The binder covers a largely β-stranded face of its target, an mRNA interferase, where exposed hydrophobic side chains lie among several lysines and an arginine. The binder is a nanobody, which meets this surface through its three complementarity-determining regions (CDRs), chiefly CDR3, and part of its framework. All structures here are computed, and all effects on binding are predicted from them rather than measured.

Target sequence: MSINQGEIWLVNFDPSVGSEIQKARPAVVINDDVLGRFGLRIIVPITKYKEYYKDYPWIIKIENNAQNGLSKLSGIECFQVKSFSQDRFIKKLGTLPQNTIFKIHSTVLKTFNPAYEIMM

Starting nanobody sequence: ELQLVESGGGLVQAGGSLTVSCAASGRTSGIYAMGWSRQAPGKERELVAGIGKNGSKEYADTVKGRFTISRDNAKNTLYLQMNSLKPEDTAMYYCAAVLGEDGFDMDLYWGQGTQVTVSG

Predicted structure:
Amino acid sequence: MSINQGEIWLVNFDPSVGSEIQKARPAVVINDDVLGRFGLRIIVPITKYKEYYKDYPWIIKIENNAQNGLSKLSGIECFQVKSFSQDRFIKKLGTLPQNTIFKIHSTVLKTFNPAYEIMM
Amino acid sequence: ELQLVESGGGLVQAGGSLTVSCAASGRTSGIYAMGWSRQAPGKERELVAGIGKNGSKEYADTVKGRFTISRDNAKNTLYLQMNSLKPEDTAMYYCAAVLGEDGFDMDLYWGQGTQVTVSG
């Protein structure tokens, strides 16, 4: 099964524990495609956008459109990074443009609070 | 609750055809997407085909051109027409559905599976 960086898939997050994100929901694939040969993908989940998310720098606001296949205004939850088996992937919904993928990568890295500035 | 019951599995010779069915009952009005996955002995479950509520269809590369997914909304029944069957198509075939109206926070349901065995 071909599951590539920048694609949005419906993914099963269950079973989950505690404060982990739950249920089936959209997620974006963010890993280098070569690494997918091991049957795993690194993803960040997508949720419906809530007004209080404007105060959370790890959430990226995204408008729904035909290309990304989302049904509502959404938030990309860059703190909830997962390394998931391809068995959790249900259906491809769409894709994100490369500049959004770069923003996701940068945002995920910021959640680690590195001791140095990220140089691109 | 949503219940999914597969049927139509069996033994078929290589090059043959078979249709498997999945009858959905219960809370069928909330179905966002349905699909077929398969699991061969000793292997991970893999997505075979999916269909969204707007009728969009997706297929795994290994079955594209040979398998056709369809849905009869009046009967709440999902079909998988399998043509040009190969021994590597031998697996337990599972129906899956996700319930949720807007594509977020959805519950995933599985059927019990139906065995397809391709000889030769």
């Amino acid at each position: 099964m071909s599951i590539n960086q920048g694609e949005i898939w419906l993914v099963n997050f269950d079973p989950s524990v505690g404060s982990e994100i739950q249920k089936a929901r959209p997620a974006v694939v963010i890993n280098d495609d070569v690494l997918g040969r091991f049957g795993l993908r690194i993803i960040v989940p997508i949720t419906k956008y809530k007004e209080y998310y404007k105060d959370y720098p790890w959430i990226i606001k995204i408008e729904n459109n035909a290309q990304n296949g989302l049904s509502k205004l959404s938030g990309i939850e860059c703190f909830q990074v997962k390394s998931f088996s391809q068995d959790r992937f249900i259906k491809k919904l769409g894709t994100l443009p490369q500049n959004t993928i770069f923003k996701i990568h940068s945002t995920v890295l910021k959640t680690f609070n590195p001791a140095y500035e990220i140089m691109m | 609750e949503l219940q999914l019951v597969e049927s139509g599995g069996g033994l078929v010779q290589a090059g043959g055809s078979l249709t498997v069915s999945c009858a959905a009952s219960g809370r069928t009005s909330g179905i966002y997407a349905m699909g077929w996955s398969r699991q061969a002995p000793g292997k991970e479950r893999e997505l075979v085909a999916g269909i969204g509520k707007n009728g969009s269809k997706e297929y795994a590369d290994t079955v594209k051109g040979r398998f056709t997914i369809s849905r009869d909304n009046a009967k709440n029944t999902l079909y998988l027409q399998m043509n040009s069957l190969k021994p590597e198509d031998t697996a337990m075939y599972y129906c899956a559905a996700v319930l949720g109206e807007d594509g977020f926070d959805m519950d995933l349901y599985w059927g019990q599976g139906t065995q397809v065995t391709v000889s030769g």

Numbering runs sequentially along each chain and follows no antibody scheme. Target residues are labelled as such; all others belong to the binder. Each design is built on the running best, initially the starting nanobody.

## Design 1: I51L+S56D+F104Y+D105E

In CDR2, I51 grazes target K91 and S56 hydrogen-bonds to it. In CDR3, F104 rests against target P26, I46, T47 and K48, while D105 forms a backbone hydrogen bond with target A24 and a salt bridge with target R25. When I51L+S56D+F104Y+D105E is modelled, the complex is greatly stabilized, and this becomes the running best.

D56 forms a salt bridge with target K91, and Y104 hydrogen-bonds to target S74 and the backbone of target K72. E105 keeps the aspartate's contacts, and L51 makes no steady contact. The new polar interactions plausibly help, although no single change can be credited.

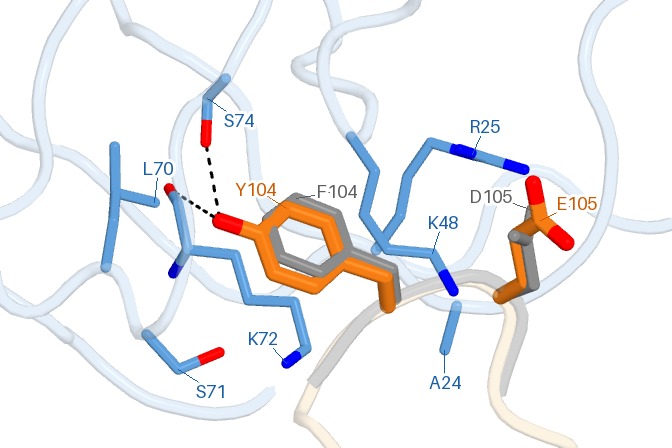
F104Y and D105E near target A24, R25, K48, K72 and S74, with old side chains gray, new ones orange and target residues blue. Only one of the repeated predictions is pictured each time, with dashes for its possible hydrogen bonds; the discussion ignores those that don't recur across predictions.

## Design 2: V98Y+D102Q

In CDR3, V98 lies against target L10 and I90, while D102 pairs with target K48, makes a backbone hydrogen bond to target S71 and touches target K72. The main point about V98Y+D102Q is that it is predicted to weaken the interaction severely. No reliable binding arrangement emerges, so crowding by tyrosine and loss of charge both remain possible causes.

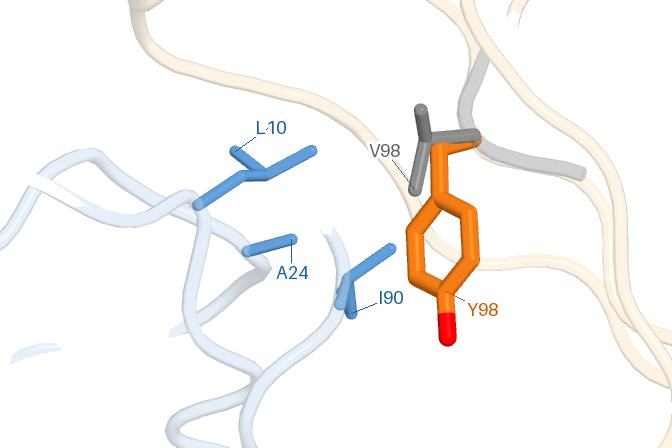
V98Y beside target L10, A24 and I90.

## Design 3: G52E+E58W+Y59W+M106Q

In CDR2, G52 and Y59 brush target K91 and M1 respectively, and E58 hydrogen-bonds to the backbone of target K92. M106, in CDR3, covers target L10 and A24 and shares a backbone hydrogen bond with the latter. In silico, G52E+E58W+Y59W+M106Q should lower affinity sharply. The nanobody cannot be placed with confidence, and the four effects cannot be separated.

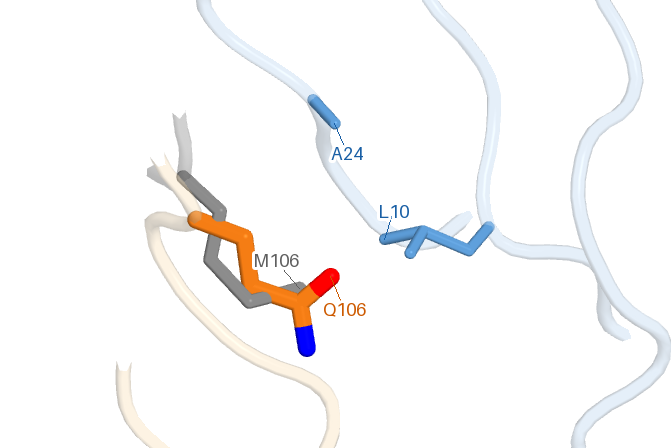
M106Q beside target L10 and A24.

## Design 4: E105D+M106A

E105 pairs with target R25, and M106 lies over target L10 and A24. When E105D+M106A is applied, binding is expected to weaken. D105 retains the salt bridge and both backbone bonds to target A24 survive, but A106 falls short of target L10. Lost hydrophobic contact is a likely cause.

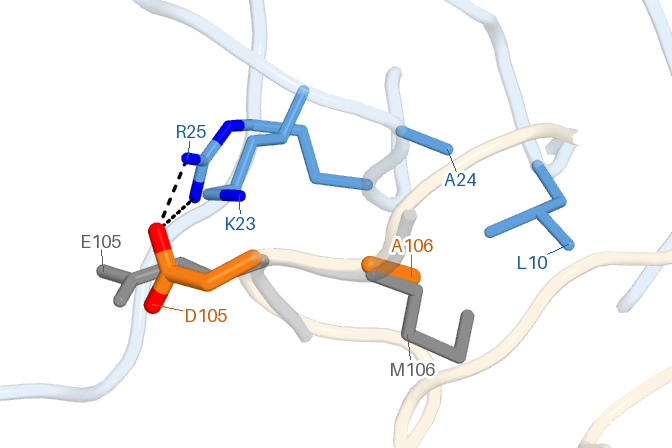
E105D and M106A with target L10, K23, A24 and R25.

## Design 5: E105D

E105D alone shortens the acid facing target A24 and R25. This variant is predicted to bind about as well as the running best, which keeps E105. Both contacts persist, so either acid appears to serve. By inference, M106A accounts for the loss in design 4, and D105E adds little to design 1.

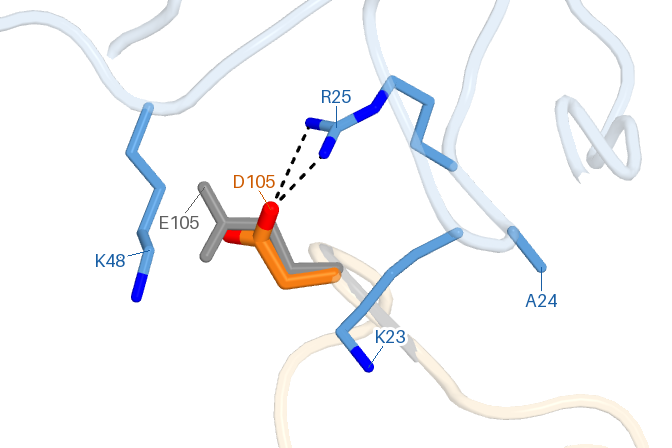
E105D with target K23, A24, R25 and K48.

## Design 6: D102R

D102R reverses the charge of the residue that pairs with target K48 and contacts target S71 and K72. In predicted binding, it leaves the nanobody far inferior to the running best. There is no dependable structure to inspect, but a long, positive side chain would probably be repelled by the two target lysines.

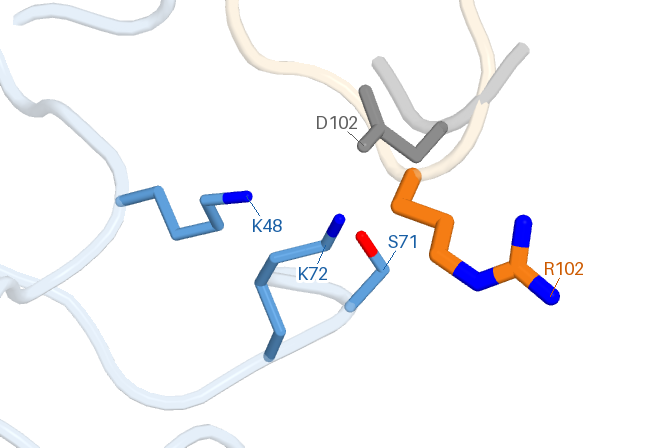
D102R with target K48, S71 and K72.

## Design 7: G52D+E58Y

G52 sits just within reach of target K91, and E58 bonds to the backbone of target K92. When G52D+E58Y is modelled, the complex is destabilized. D52 gains a salt bridge with target K91, but D56 loses its own, and Y58 finds no lasting partner. One bridge seems merely to replace another while the acid at 58 is forfeited.

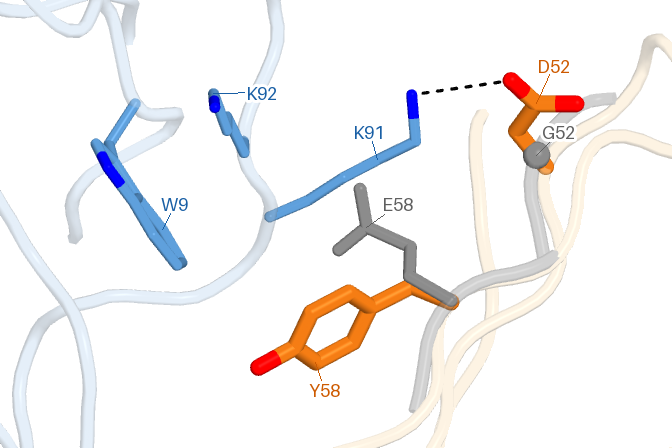
E58Y and G52D with target W9, K91 and K92.

## Design 8: E58N

E58N puts a shorter, neutral amide in place of the acid bonded to the backbone of target K92. Its predicted effect is a weaker interaction. N58 only skims target K91, suggesting that the hydrogen bond, and a negative charge near two target lysines, are given up without compensation.

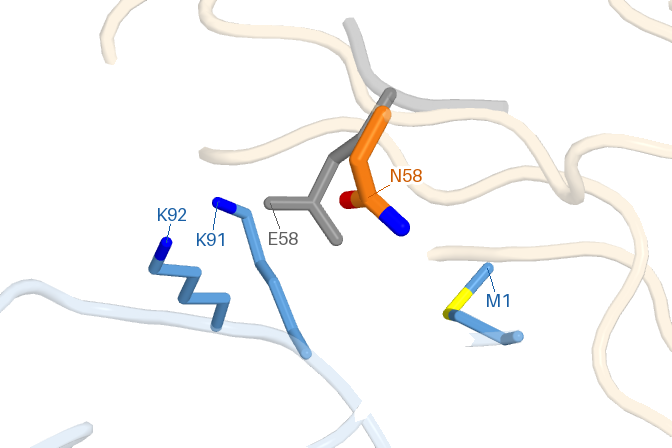
E58N with target M1, K91 and K92.

## Design 9: D56N+M106A

D56 pairs with target K91, while M106 covers target L10 and A24. In silico, D56N+M106A should reduce affinity greatly. N56 scarcely meets the lysine, and A106 keeps only its backbone bond to target A24. The loss exceeds that of design 4, which also carries M106A, implying that the charge at 56 matters too.

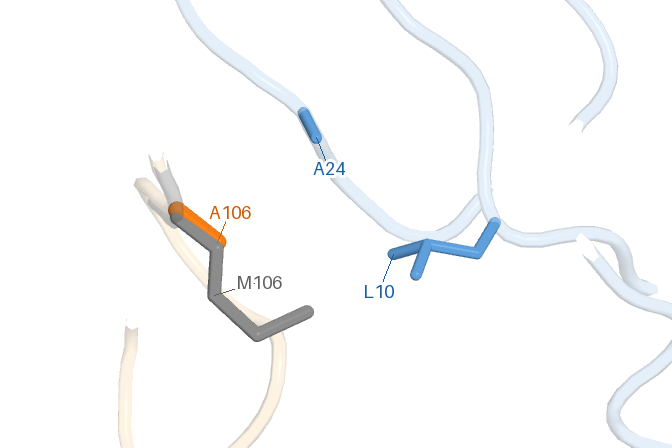
M106A beside target L10 and A24.

## Design 10: E58D

E58D shortens the side chain that reaches the backbone of target K92, preserving its charge. With this change, binding is expected to strengthen, and the design becomes the running best. D58 now joins D56 in a salt bridge to target K91. This second charge pair apparently outweighs the loss of both the hydrogen bond and the contact between V98 and target L10.

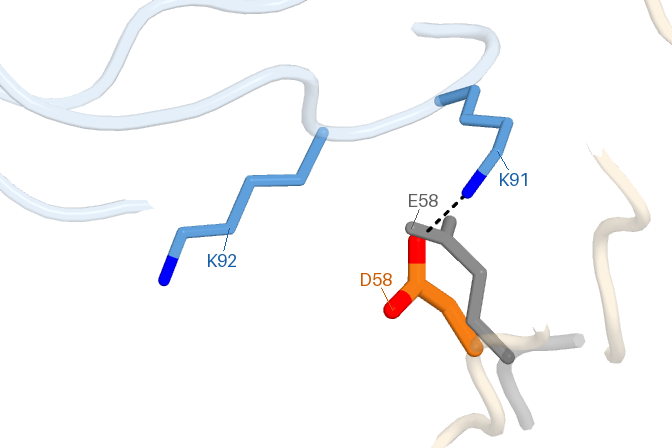
E58D with target K91 and K92.

## Design 11: Y59V+E105W

Y59 lightly touches target M1, whereas E105 engages target A24 and R25. The Y59V+E105W variant is predicted to bind much worse. Its placement on the target is uncertain. Replacing the arginine's acidic partner with a bulky indole is a plausible cause, though Y59V may contribute.

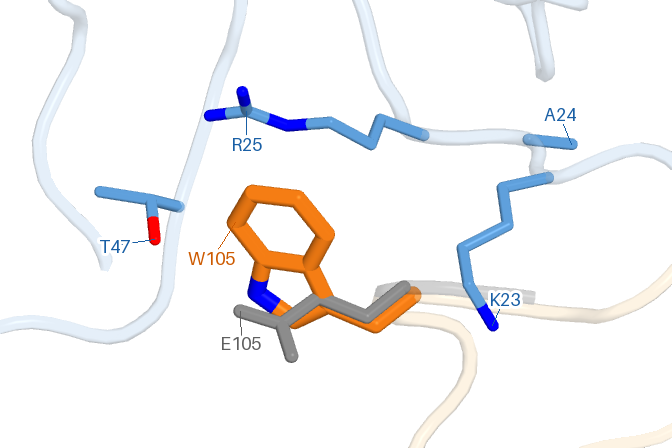
E105W with target K23, A24, R25 and T47.

## Design 12: Y104E

Y104 nestles among target P26, T47, K48 and K72, hydrogen-bonding to target K72 and S74. In terms of modelled binding, Y104E makes the nanobody inferior to the running best. E104 makes only glancing contacts, and D102 loses its salt bridge with target K48. The ring may therefore both fill this site and position the surrounding loop.

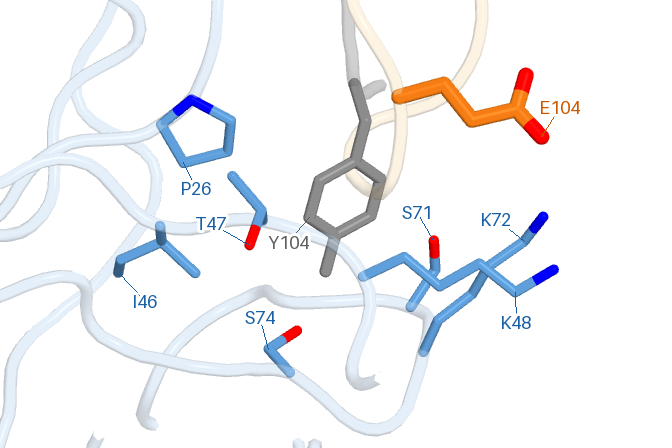
Y104E among target P26, I46, T47, K48, K72 and S74.

## Design 13: Y32F+Y104H

Y32, in CDR1, leans on target L10, and Y104 bonds to target K72 and S74. When Y32F+Y104H is modelled, the complex loses stability. F32 shifts to target L93. H104 keeps the bond to target S74 but loses that to target K72 and the contact with target P26, while E105 loses its backbone bond to target A24. Histidine may be too short for this site, but its effect is not isolated.

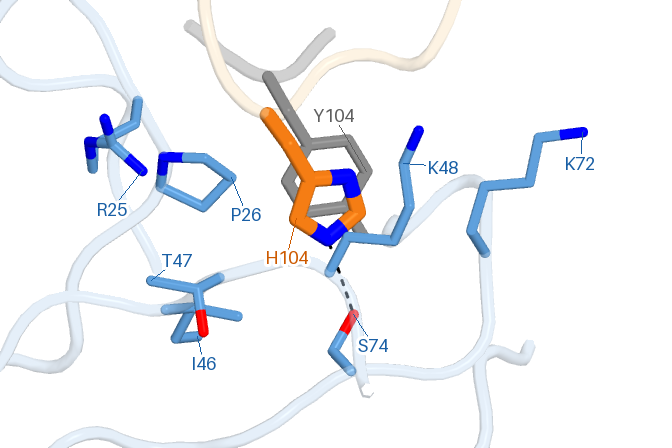
Y104H among target P26, I46, T47, K48, K72 and S74.

## Design 14: G103S

G103S adds a side chain where CDR3 passes lightly over target L10, R25 and P26. The change is predicted to weaken the interaction. S103 gains no firm contact. Although Y104 acquires a backbone bond to target R25, D102 lets go of target S71 and K72, so glycine may permit a loop shape that serine disturbs.

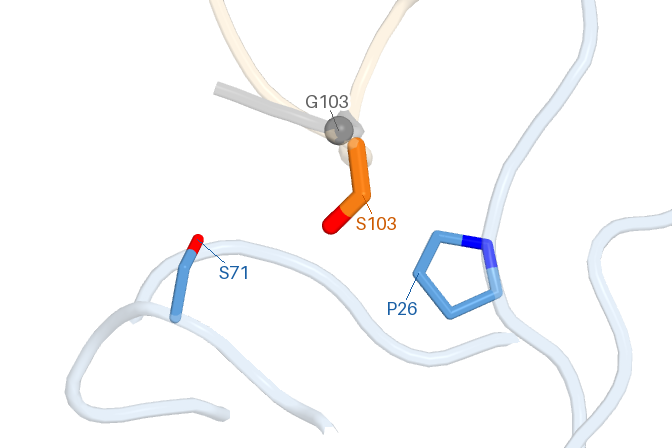
G103S with target P26 and S71.

## Design 15: Y32W+L51H+D102N+Y104W

Y32 contacts target L10, L51 grazes target K91, and D102 and Y104 both engage target K48 and K72. In silico, Y32W+L51H+D102N+Y104W should lower affinity steeply. No trustworthy geometry results. Losing the charge at 102 and the hydroxyl at 104 could contribute, as could the added bulk.

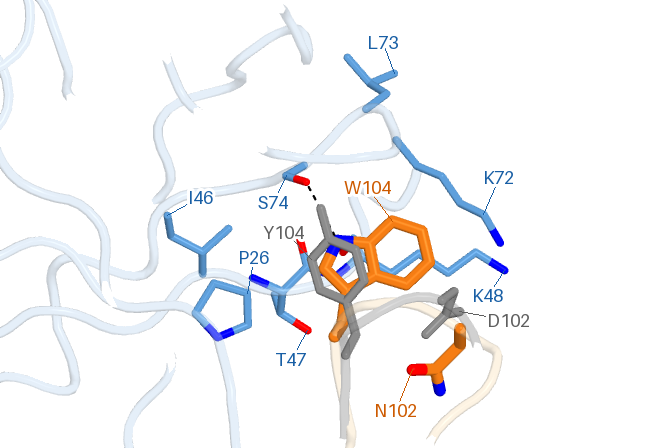
Y104W and D102N with target P26, T47, K48, K72 and S74.

## Design 16: Y32W+A33D+D58A+D107W

In CDR1, Y32 meets target L10 and A33 brushes target K91; D58 and the CDR3 residue D107 pair with target K91 and K23 respectively. When Y32W+A33D+D58A+D107W is applied, binding is expected to weaken drastically. The contacts cannot be assigned reliably, but removing two salt-bridging acids is probably costly on so basic a surface.

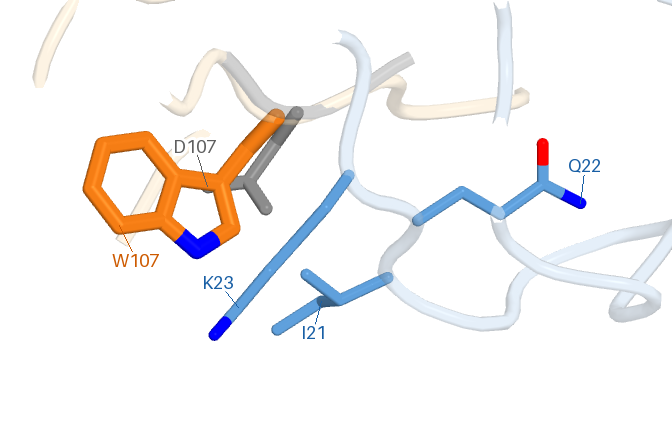
D107W with target I21, Q22 and K23.

## Design 17: G50N+E105D

G50, in CDR2, has no steady contact, while E105 holds target A24 and R25. The G50N+E105D variant is predicted to bind better and becomes the running best. N50 lies against target K91 and hydrogen-bonds both to it and to the backbone of target I90, and V98 regains target L10. Since D105 keeps the same contacts and makes little difference in design 5, the gain probably comes from G50N.

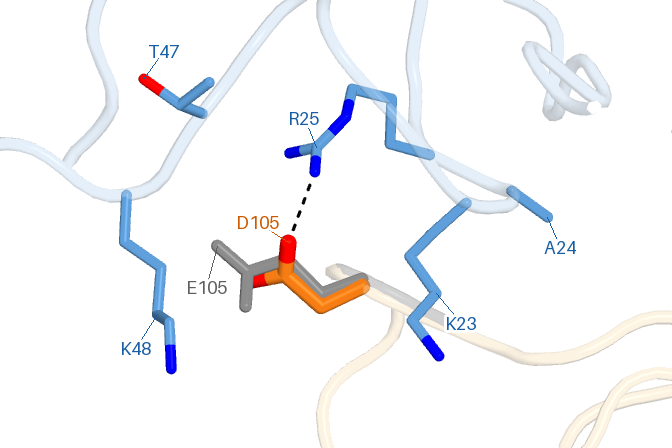
E105D with target K23, A24, R25, T47 and K48.

## Design 18: N50D

N50D turns the amide bonded to target I90 and K91 into an acid. In predicted binding, it is on par with the running best, which keeps N50. D50 forms a salt bridge with target K91 but cannot donate a hydrogen bond to the backbone of target I90, and the two effects may cancel.

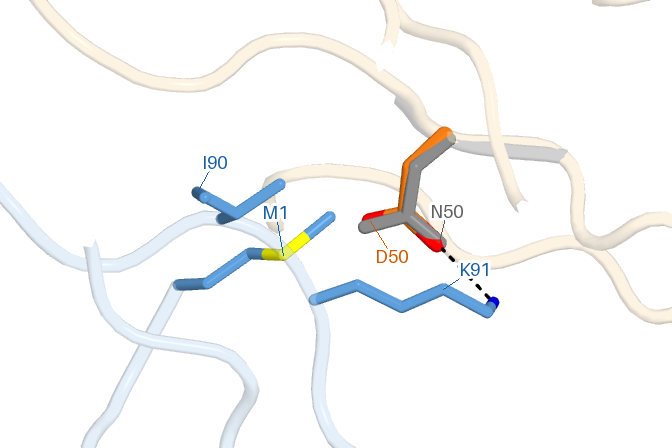
N50D with target M1, I90 and K91.

## The preferred interface

Design 17 is the best overall, differing from the start by G50N+I51L+S56D+E58D+F104Y. It is predicted to bind far better than the start, with moderate confidence in the modelled interface.

Final sequence: ELQLVESGGGLVQAGGSLTVSCAASGRTSGIYAMGWSRQAPGKERELVANLGKNGDKDYADTVKGRFTISRDNAKNTLYLQMNSLKPEDTAMYYCAAVLGEDGYDMDLYWGQGTQVTVSG

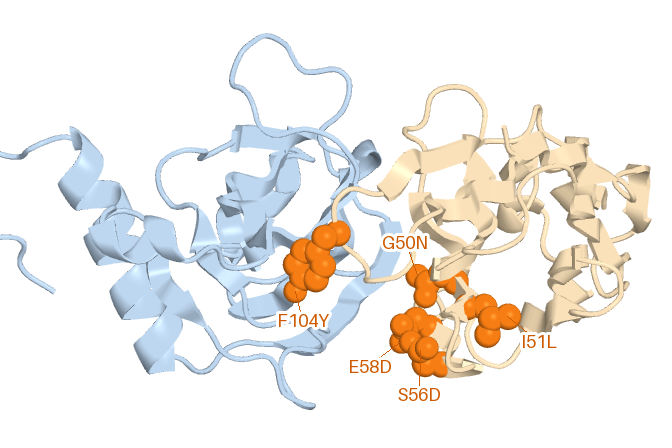
The final complex, with the target pale blue, the binder pale orange and side chains that differ from the start as orange spheres.

The predictions favor acids placed against the target's basic residues: aspartates at 56 and 58 for target K91, D102 for target K48, and either acid at 105 for target R25. D107 likewise pairs with target K23, though it is never varied alone. Position 50 accepts asparagine or aspartate beside target K91.

They also favor tyrosine at 104, combining ring packing with hydrogen bonds to target K72 and S74, glycine at 103, and a long hydrophobic side chain such as methionine at 106. The backbone at 105 and 106 bonds to target A24, while Y32, L47, V98 and L108 help cover target L10 and I90. The changes to avoid are a positive charge at 102, neutral replacements for the interface acids, truncation at 106 and loss of the ring at 104. Every design that adds tryptophan also fares much worse, although always alongside other changes.